# Fitting a minibinder to a bacterial adenylyltransferase

An isoleucine juts from a helix of our target, a protein adenylyltransferase from Bacillales. With a neighbouring leucine and valine, it forms a greasy patch bordered by charged side chains.

Target sequence: MKRYNSEENDPYLLRQNLLGIQTYEQLEEAEALVFSIRAAELEQRGFHFPFTKEGFKSLHQHLFQDLYSFAGEFRDVQLMKGGTRFCQVEHLDLYSADLFCKLSKEPGWTTLEEAADRLAFFKSELNMLHPFREGNGRTTRIFIHAYARSKGLEWAYETIPREVYMEAMIESVIKSDSLKALFLETLDFM

Starting 64-residue minibinder: MDRLRRRVDYRANGRRFETLEELVRALFGVERVEPDEDFGPNSYLVYLPDGTVRRVSEKDYYRY

Co-folded model of the target and the binder:
């Protein structure tokens, strides 16, 4: 089975981009702005989408529809990042069904500690699912932000320094203590 | 060289565009886009036709 390291320049992205871009530098520049405008459209509308597998796919489609032909579609290849093997491609449908089922049964949260614990669980699990060819981190972050709002919480993720955020996400492969602490520090009831 | 105005060959909606600024105007109908130099090279102020201004920050939309 082929494996793709998402930390490297990926020729697939140059082949699949919808903008005719032929260099990674130009693709990165265009992607950053085009993605951000699509994300701003969602924010302006209040992030109204269902918190289901199909809603997660639709979110990815909305965010990446101008950039990649695979927008909204789960991958058909195995991925890894920094030595971490994400969900086996053969198990994507079953694992995703299970994870979104758990999410659909999630009760309301009454304390910041409870909210931080549950959000860290779902964010880390969505990160390990990693179901798209690319755009998993950004889609998951926006999904978790919107999900927290649906539970009555605002998540100020933009206040977290980049290095601190990245270290917590890497750690969350094994344990979620740092990610939970970040949520606890940056969540607030609305 | 300004990333918004550097000549590149973009395609969208069956048309060709020479700059990133032209591309995003065509895709989204934005009135103008300006670099937000205080927040870095991938940060922008986006002026929408309804008069709103949105700050687009790399921090808000990290790839990770």
């Amino acid at each position: 089975m082929k494996r793709y390291n998402s930390e490297e320049n990926d020729p697939y992205l140059l082949r699949q981009n919808l903008l005719g871009i032929q260099t990674y530098e130009q693709l990165e520049e265009a992607e950053a702005l085009v993605f951000s405008i699509r994300a701003a459209e969602l924010e302006q509308r209040g992030f109204h989408f269902p918190f289901t597998k199909e809603g997660f796919k639709s979110l990815h489609q909305h965010l990446f529809q101008d950039l990649y032909s695979f927008a909204g579609e789960f991958r058909d290849v195995q991925l890894m990042k920094g030595g971490t093997r994400f969900c086996q491609v053969e198990h994507l449908d079953l694992y995703s069904a299970d994870l979104f089922c758990k999410l659909s049964k999630e009760p309301g949260w009454t304390t910041l500690e409870e909210a931080a614990d549950r959000l860290a669980f779902f964010k880390s699990e969505l990160n390990m699912l990693h179901p798209f060819r690319e755009g998993n981190g950004r889609t998951t972050r926006i999904f978790i932000h919107a999900y927290a709002r649906s539970k009555g919480l605002e998540w100020a993720y933009e206040t977290i320094p980049r290095e601190v955020y990245m270290e917590a996400m890497i750690e969350s492969v094994i344990k979620s203590d740092s990610l939970k602490a970040l949520f606890l520090e940056t969540l607030d009831f609305m | 060289m300004d990333r918004l105005r550097r000549r590149v060959d973009y395609r969208a909606n069956g048309r060709r565009f020479e700059t990133l600024e032209e591309l995003v105007r065509a895709l989204f109908g934005v009135e103008r886009v300006e670099p937000d130099e205080d927040f870095g090279p991938n940060s922008y102020l986006v002026y929408l036709p309804d008069g709103t201004v949105r700050r687009v920050s790399e921090k808000d939309y990290y790839r990770y």

That isoleucine is target I37, and its neighbours are L33 and V34. The binder covers them with L20, V24 and F28 from its first helix and Y44 and V46 from its fourth strand. All structures and binding effects here are computed, with nothing measured. Each mutant makes replacements in the best design so far and is compared with it.

## Mutant 1: D50S/R63H

Q: What do the loop replacements D50S/R63H do?

A: Predicted binding is essentially unchanged, and neither is kept. Binder R63 forms salt bridges with target E31 and E134 but lies near the like-charged R138. Histidine gives up both attraction and repulsion, which may cancel. S50 loses only a glancing contact with target Q44.

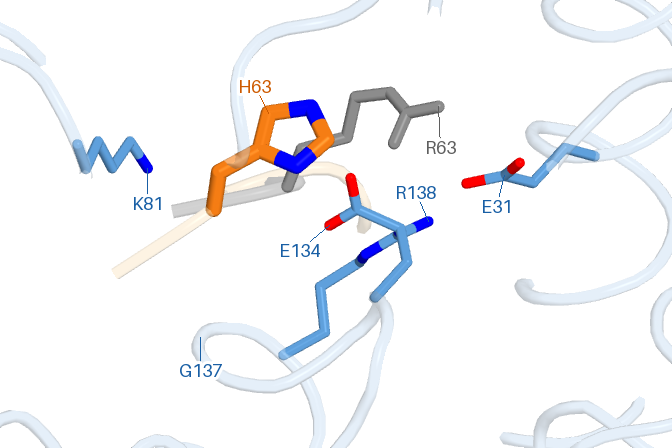
R63H, with the old side chain gray, the new one orange, and target E31, K81, E134 and R138 blue. Each close-up shows one of several predicted models, with close polar atoms joined by dashes; the text counts only contacts that most of the models share.

## Mutant 2: L23W/Y44L

Q: How does L23W/Y44L fare, in the first helix and fourth strand?

A: It ranks far lower. Binder L23 rests on target L19, and Y44 on target L33. The mutant cannot be placed reliably, so crowding by tryptophan and a gap left by tyrosine are only possibilities.

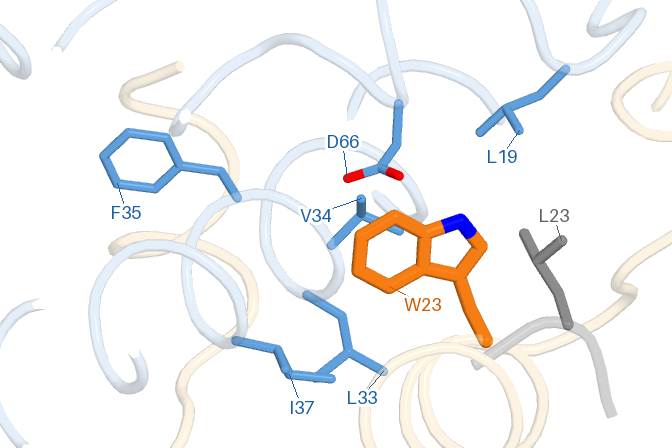
L23W laid onto the earlier pose, near target L19, L33 and V34.

## Mutant 3: L23Y/D60K

Q: What about L23Y/D60K, in that helix and the C-terminal tail?

A: Computed binding goes down. Y23 keeps target L19 and adds V34. K60 trades a backbone hydrogen bond to target R141 for one to Y157, and pairs with E43. Binder R3 and R54, however, lose their salt bridges, which may outweigh these gains.

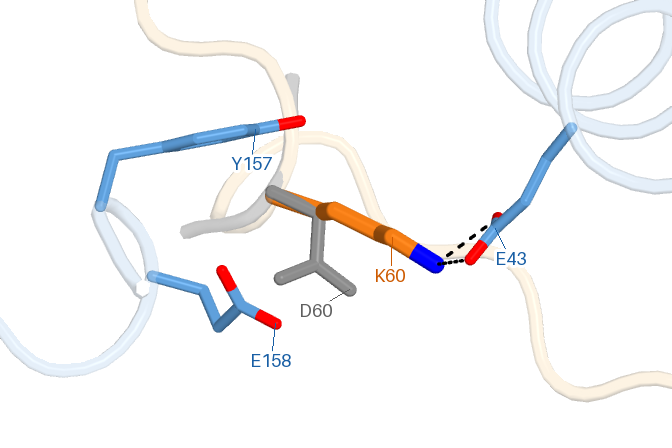
D60K beside target E43, Y157 and E158.

## Mutant 4: R54Y/K59F

Q: What happens with R54Y/K59F, in the fifth strand and tail?

A: Predicted affinity is higher, and both replacements carry forward. Position 54 exchanges a salt bridge with target E43 for packing against E41 and Q44, whose methylene groups can support a ring. K59 only grazes target Y157 and E158, and F59 finds no lasting partner. Binder V56 also gains target I37, but neither replacement can be credited alone.

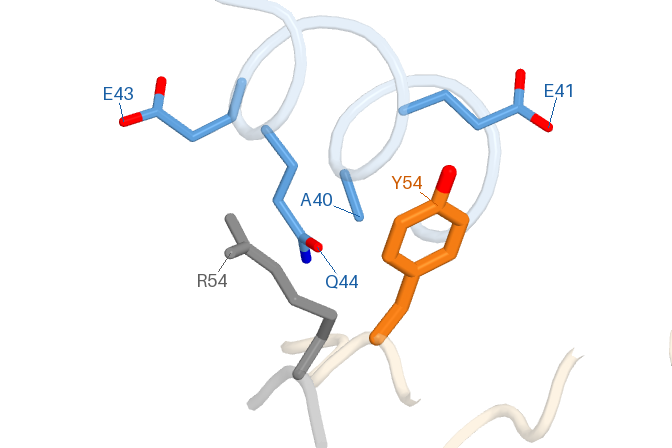
R54Y among target A40, E41, E43 and Q44.

## Mutant 5: L20V/Y54H

Q: How do the smaller side chains of L20V/Y54H compare?

A: Predicted binding is sharply reduced. In the helix, V20 still meets target A30 and L33, but H54 moves from target E41 and Q44 to S36 and A40. The whole binder shifts and its Y44 leaves target L33, possibly loosening the central patch.

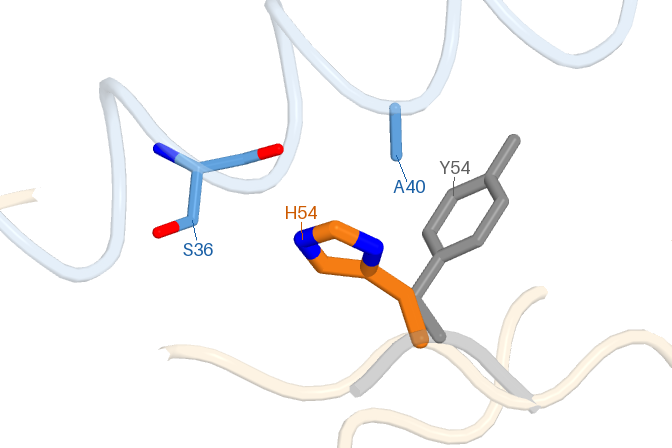
Y54H near target S36 and A40, with the old binder laid onto the new pose.

## Mutant 6: Y54N/V56H

Q: What does Y54N/V56H do to the fifth strand's fit?

A: The mutant ranks far worse. N54 touches target A40 and hydrogen-bonds to Q44, but lacks tyrosine's packing on E41. H56 retains target S36 while losing I37. This stretch may need more nonpolar surface.

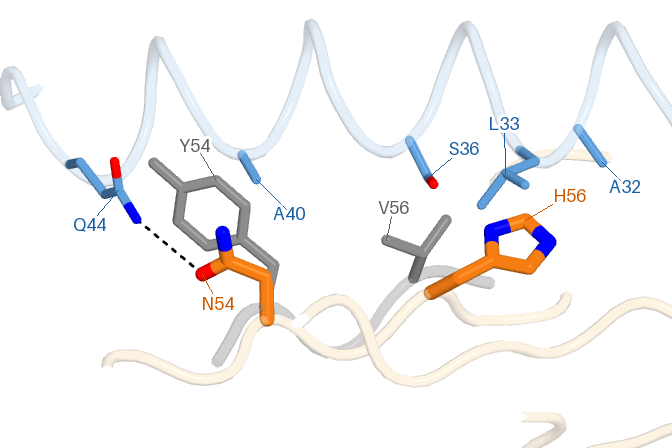
Y54N/V56H near target S36, A40 and Q44, with the old binder laid onto the new pose.

## Mutant 7: R6L/R63F

Q: What if R6L/R63F makes two loop arginines hydrophobic?

A: Computed binding goes down steeply. L6 lies against target Q26 in place of a salt bridge to E29. R63, which by now contacts target R141 and the I160 backbone, gives way to a ring on target K81. The lost polar links are a plausible cost.

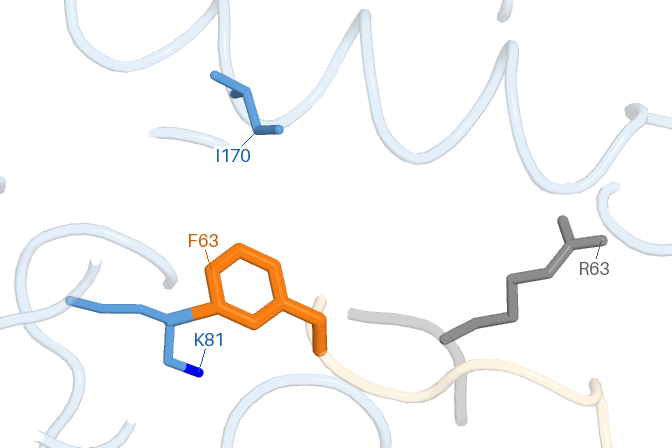
R63F near target K81 and I170, with the old binder laid onto the new pose.

## Mutant 8: L4K/Y62F

Q: What follows from L4K/Y62F, near the binder's two ends?

A: Predicted affinity is much lower. K4 loses leucine's faint contact with target L33. Position 62 switches its backbone hydrogen bond from target R162 to R141 and settles against Y165 and M166. The binder shifts, breaking bonds from R3 and R6 to target E29, which may explain the drop.

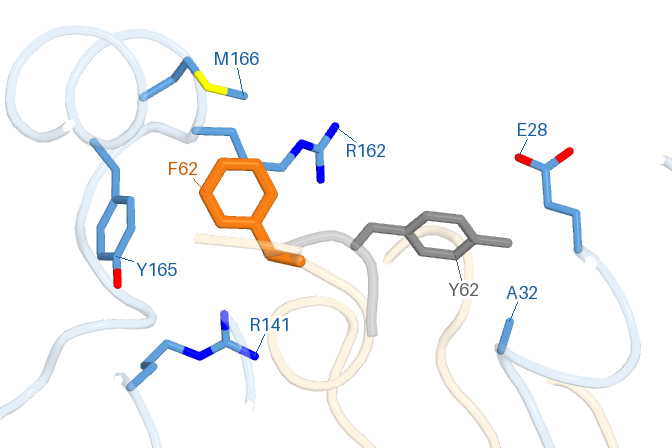
Y62F with target R141, R162, Y165 and M166.

## Mutant 9: R3K/F28D

Q: How does R3K/F28D fare, in the N-terminal loop and first helix?

A: It ranks far lower, with no dependable pose. R3 contacts target E29, while F28 covers target V34, I37 and R38. Burying a carboxylate there would probably be costly, though R3K may contribute too.

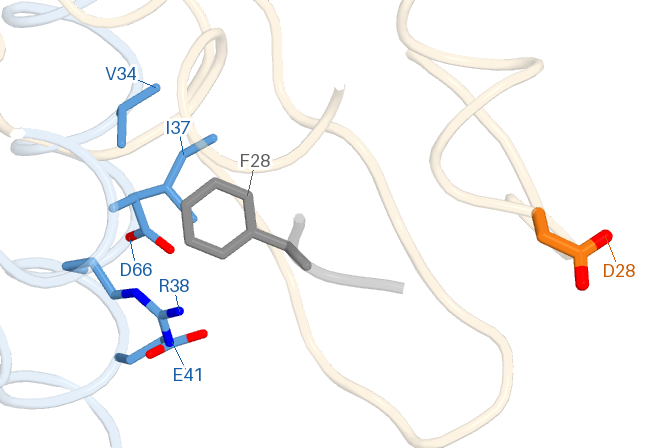
F28D laid onto the earlier pose, facing target V34, I37 and R38.

## Mutant 10: V8G/E18D

Q: What comes of trimming two loop residues with V8G/E18D?

A: Predicted binding is improved, and both are kept. G8 merely brushes target Q26, where valine packed, and position 18 has no consistent target contact before or after. The contacts do not explain this gain.

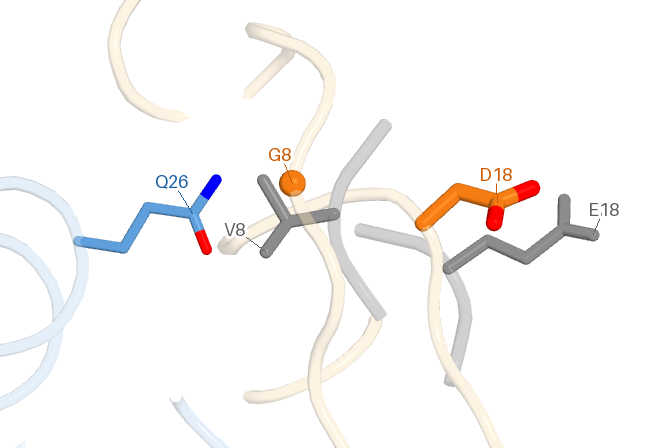
V8G/E18D with target Q26.

## Mutant 11: F28D/Y44Q

Q: What does F28D/Y44Q do at the central patch?

A: Predicted binding is greatly reduced, and the pose is uncertain. The replacements remove F28's ring from target V34, I37, R38 and D66, and Y44's from L33. Polar groups probably cover this surface poorly, and target D66 could repel the new aspartate.

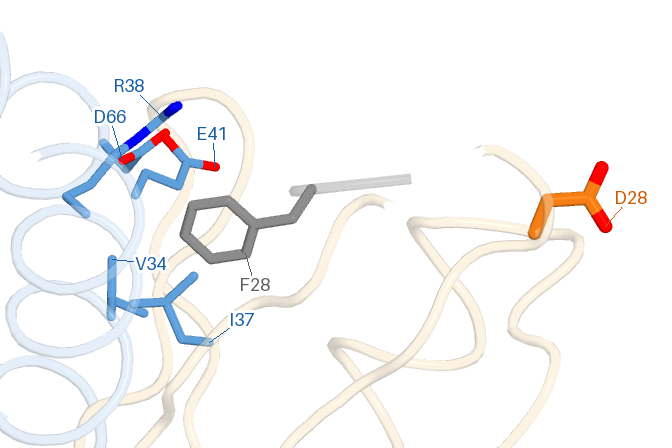
F28D laid onto the earlier pose, near target V34, I37 and D66.

## Mutant 12: L27V/Y61W

Q: Where does L27V/Y61W, in the helix and tail, rank?

A: It ranks far worse. V27 loses leucine's packing on target V34. Y61 nestles among target E28, E31, A32, F35 and R138, whereas W61 only skims M166, suggesting that the larger ring does not fit that niche.

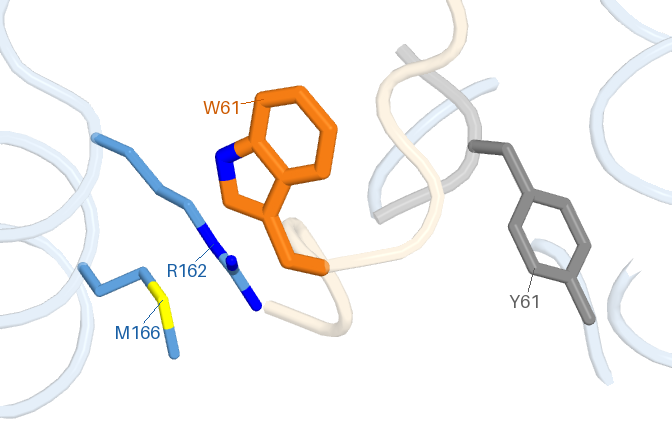
Y61W near target R162 and M166, with the old binder laid onto the new pose.

## Mutant 13: G8Y/Y54M

Q: What happens when G8Y/Y54M revisits the N-terminal loop and fifth strand?

A: Computed binding goes up, making this the best design so far. Where glycine offered little, Y8 packs against target I21 and Q26 and hydrogen-bonds to the Q22 backbone. Y54 by now rests only on target Q44, while flexible M54 spans A40, E41, Q44 and R45. Either replacement could be responsible.

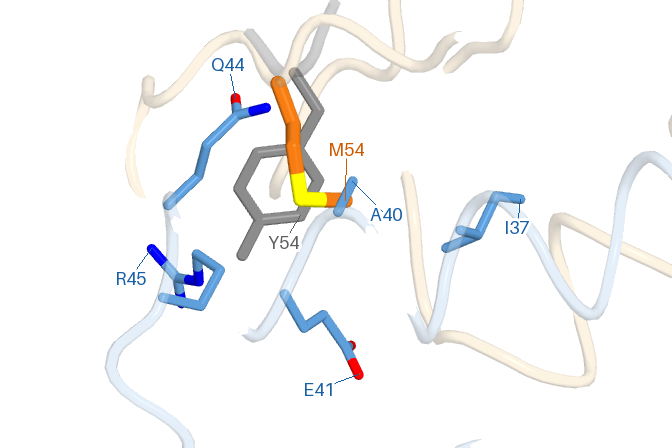
Y54M along target A40, E41, Q44 and R45.

## Mutant 14: Y8G/Y64L

Q: What if Y8G/Y64L restores the glycine and changes the last residue?

A: Predicted binding is about unchanged, so both tyrosines stay. G8 gives up the ring's contacts. L64 keeps target R141 and M166, loses Y4, and packs against Y165 instead of hydrogen-bonding to it. This hints that M54 drives the previous gain, unless L64 offsets the loss of Y8.

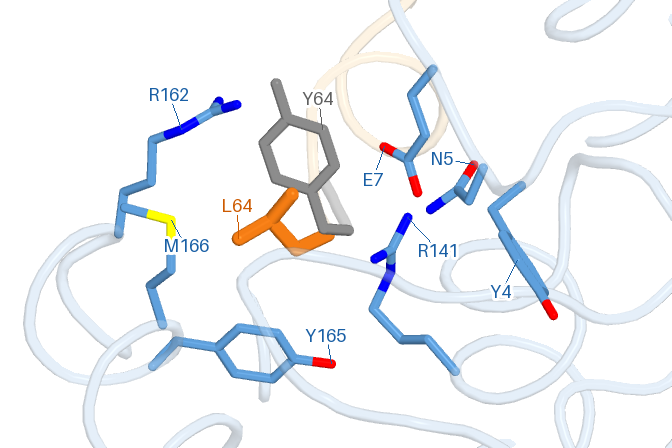
Y64L among target Y4, R141, Y165 and M166.

## Mutant 15: Y61I/Y62H

Q: How does the tail respond to Y61I/Y62H?

A: Predicted affinity is lower. Of Y61's niche, I61 retains only target A32, while H62 moves from A32 to target R141 and R162. Binder D60 also loses its salt bridge to R141. An underfilled niche is one likely cause.

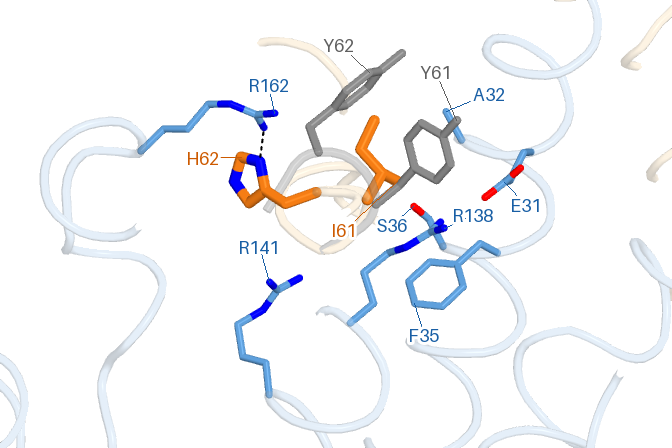
Y61I/Y62H with target A32, F35, R138, R141 and R162.

## What this target wants from a binder

The overall best is mutant 13, which carries V8Y/E18D/R54M/K59F and ranks far higher than the start, with a confidently predicted interface.

Final sequence: MDRLRRRYDYRANGRRFDTLEELVRALFGVERVEPDEDFGPNSYLVYLPDGTVMRVSEFDYYRY

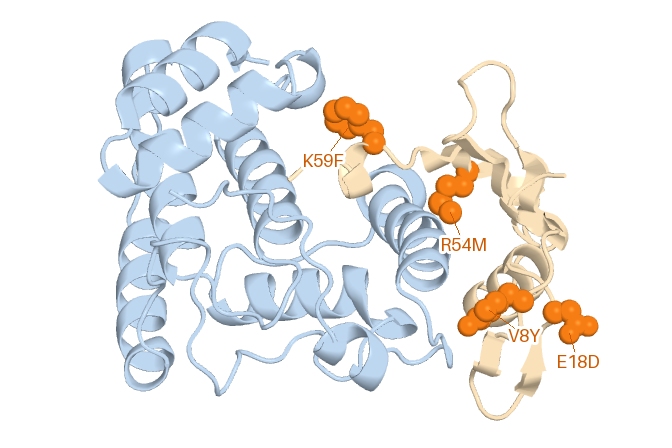
The final complex, with the target pale blue, the binder pale orange, and side chains that differ from the start as orange spheres.

The predictions favor a hydrophobic cover over target L19, L33, V34 and I37, supplied by binder L20, L23, V24, L27, F28, Y44, V46 and V56. Beside it, position 54 appears to suit an uncharged side chain with ample nonpolar surface, such as methionine or tyrosine. At the edges, they favor tyrosine at 61 in the niche by target F35, arginines at 3 and 6 facing target E29, and D60 and R63 near target R141. Positions 8 and 64 seem more tolerant.

They disfavor aspartate at 28, large rings at 23, histidine or asparagine at 54, and tryptophan or isoleucine at 61. Because every replacement comes with a partner, each of these preferences remains an inference.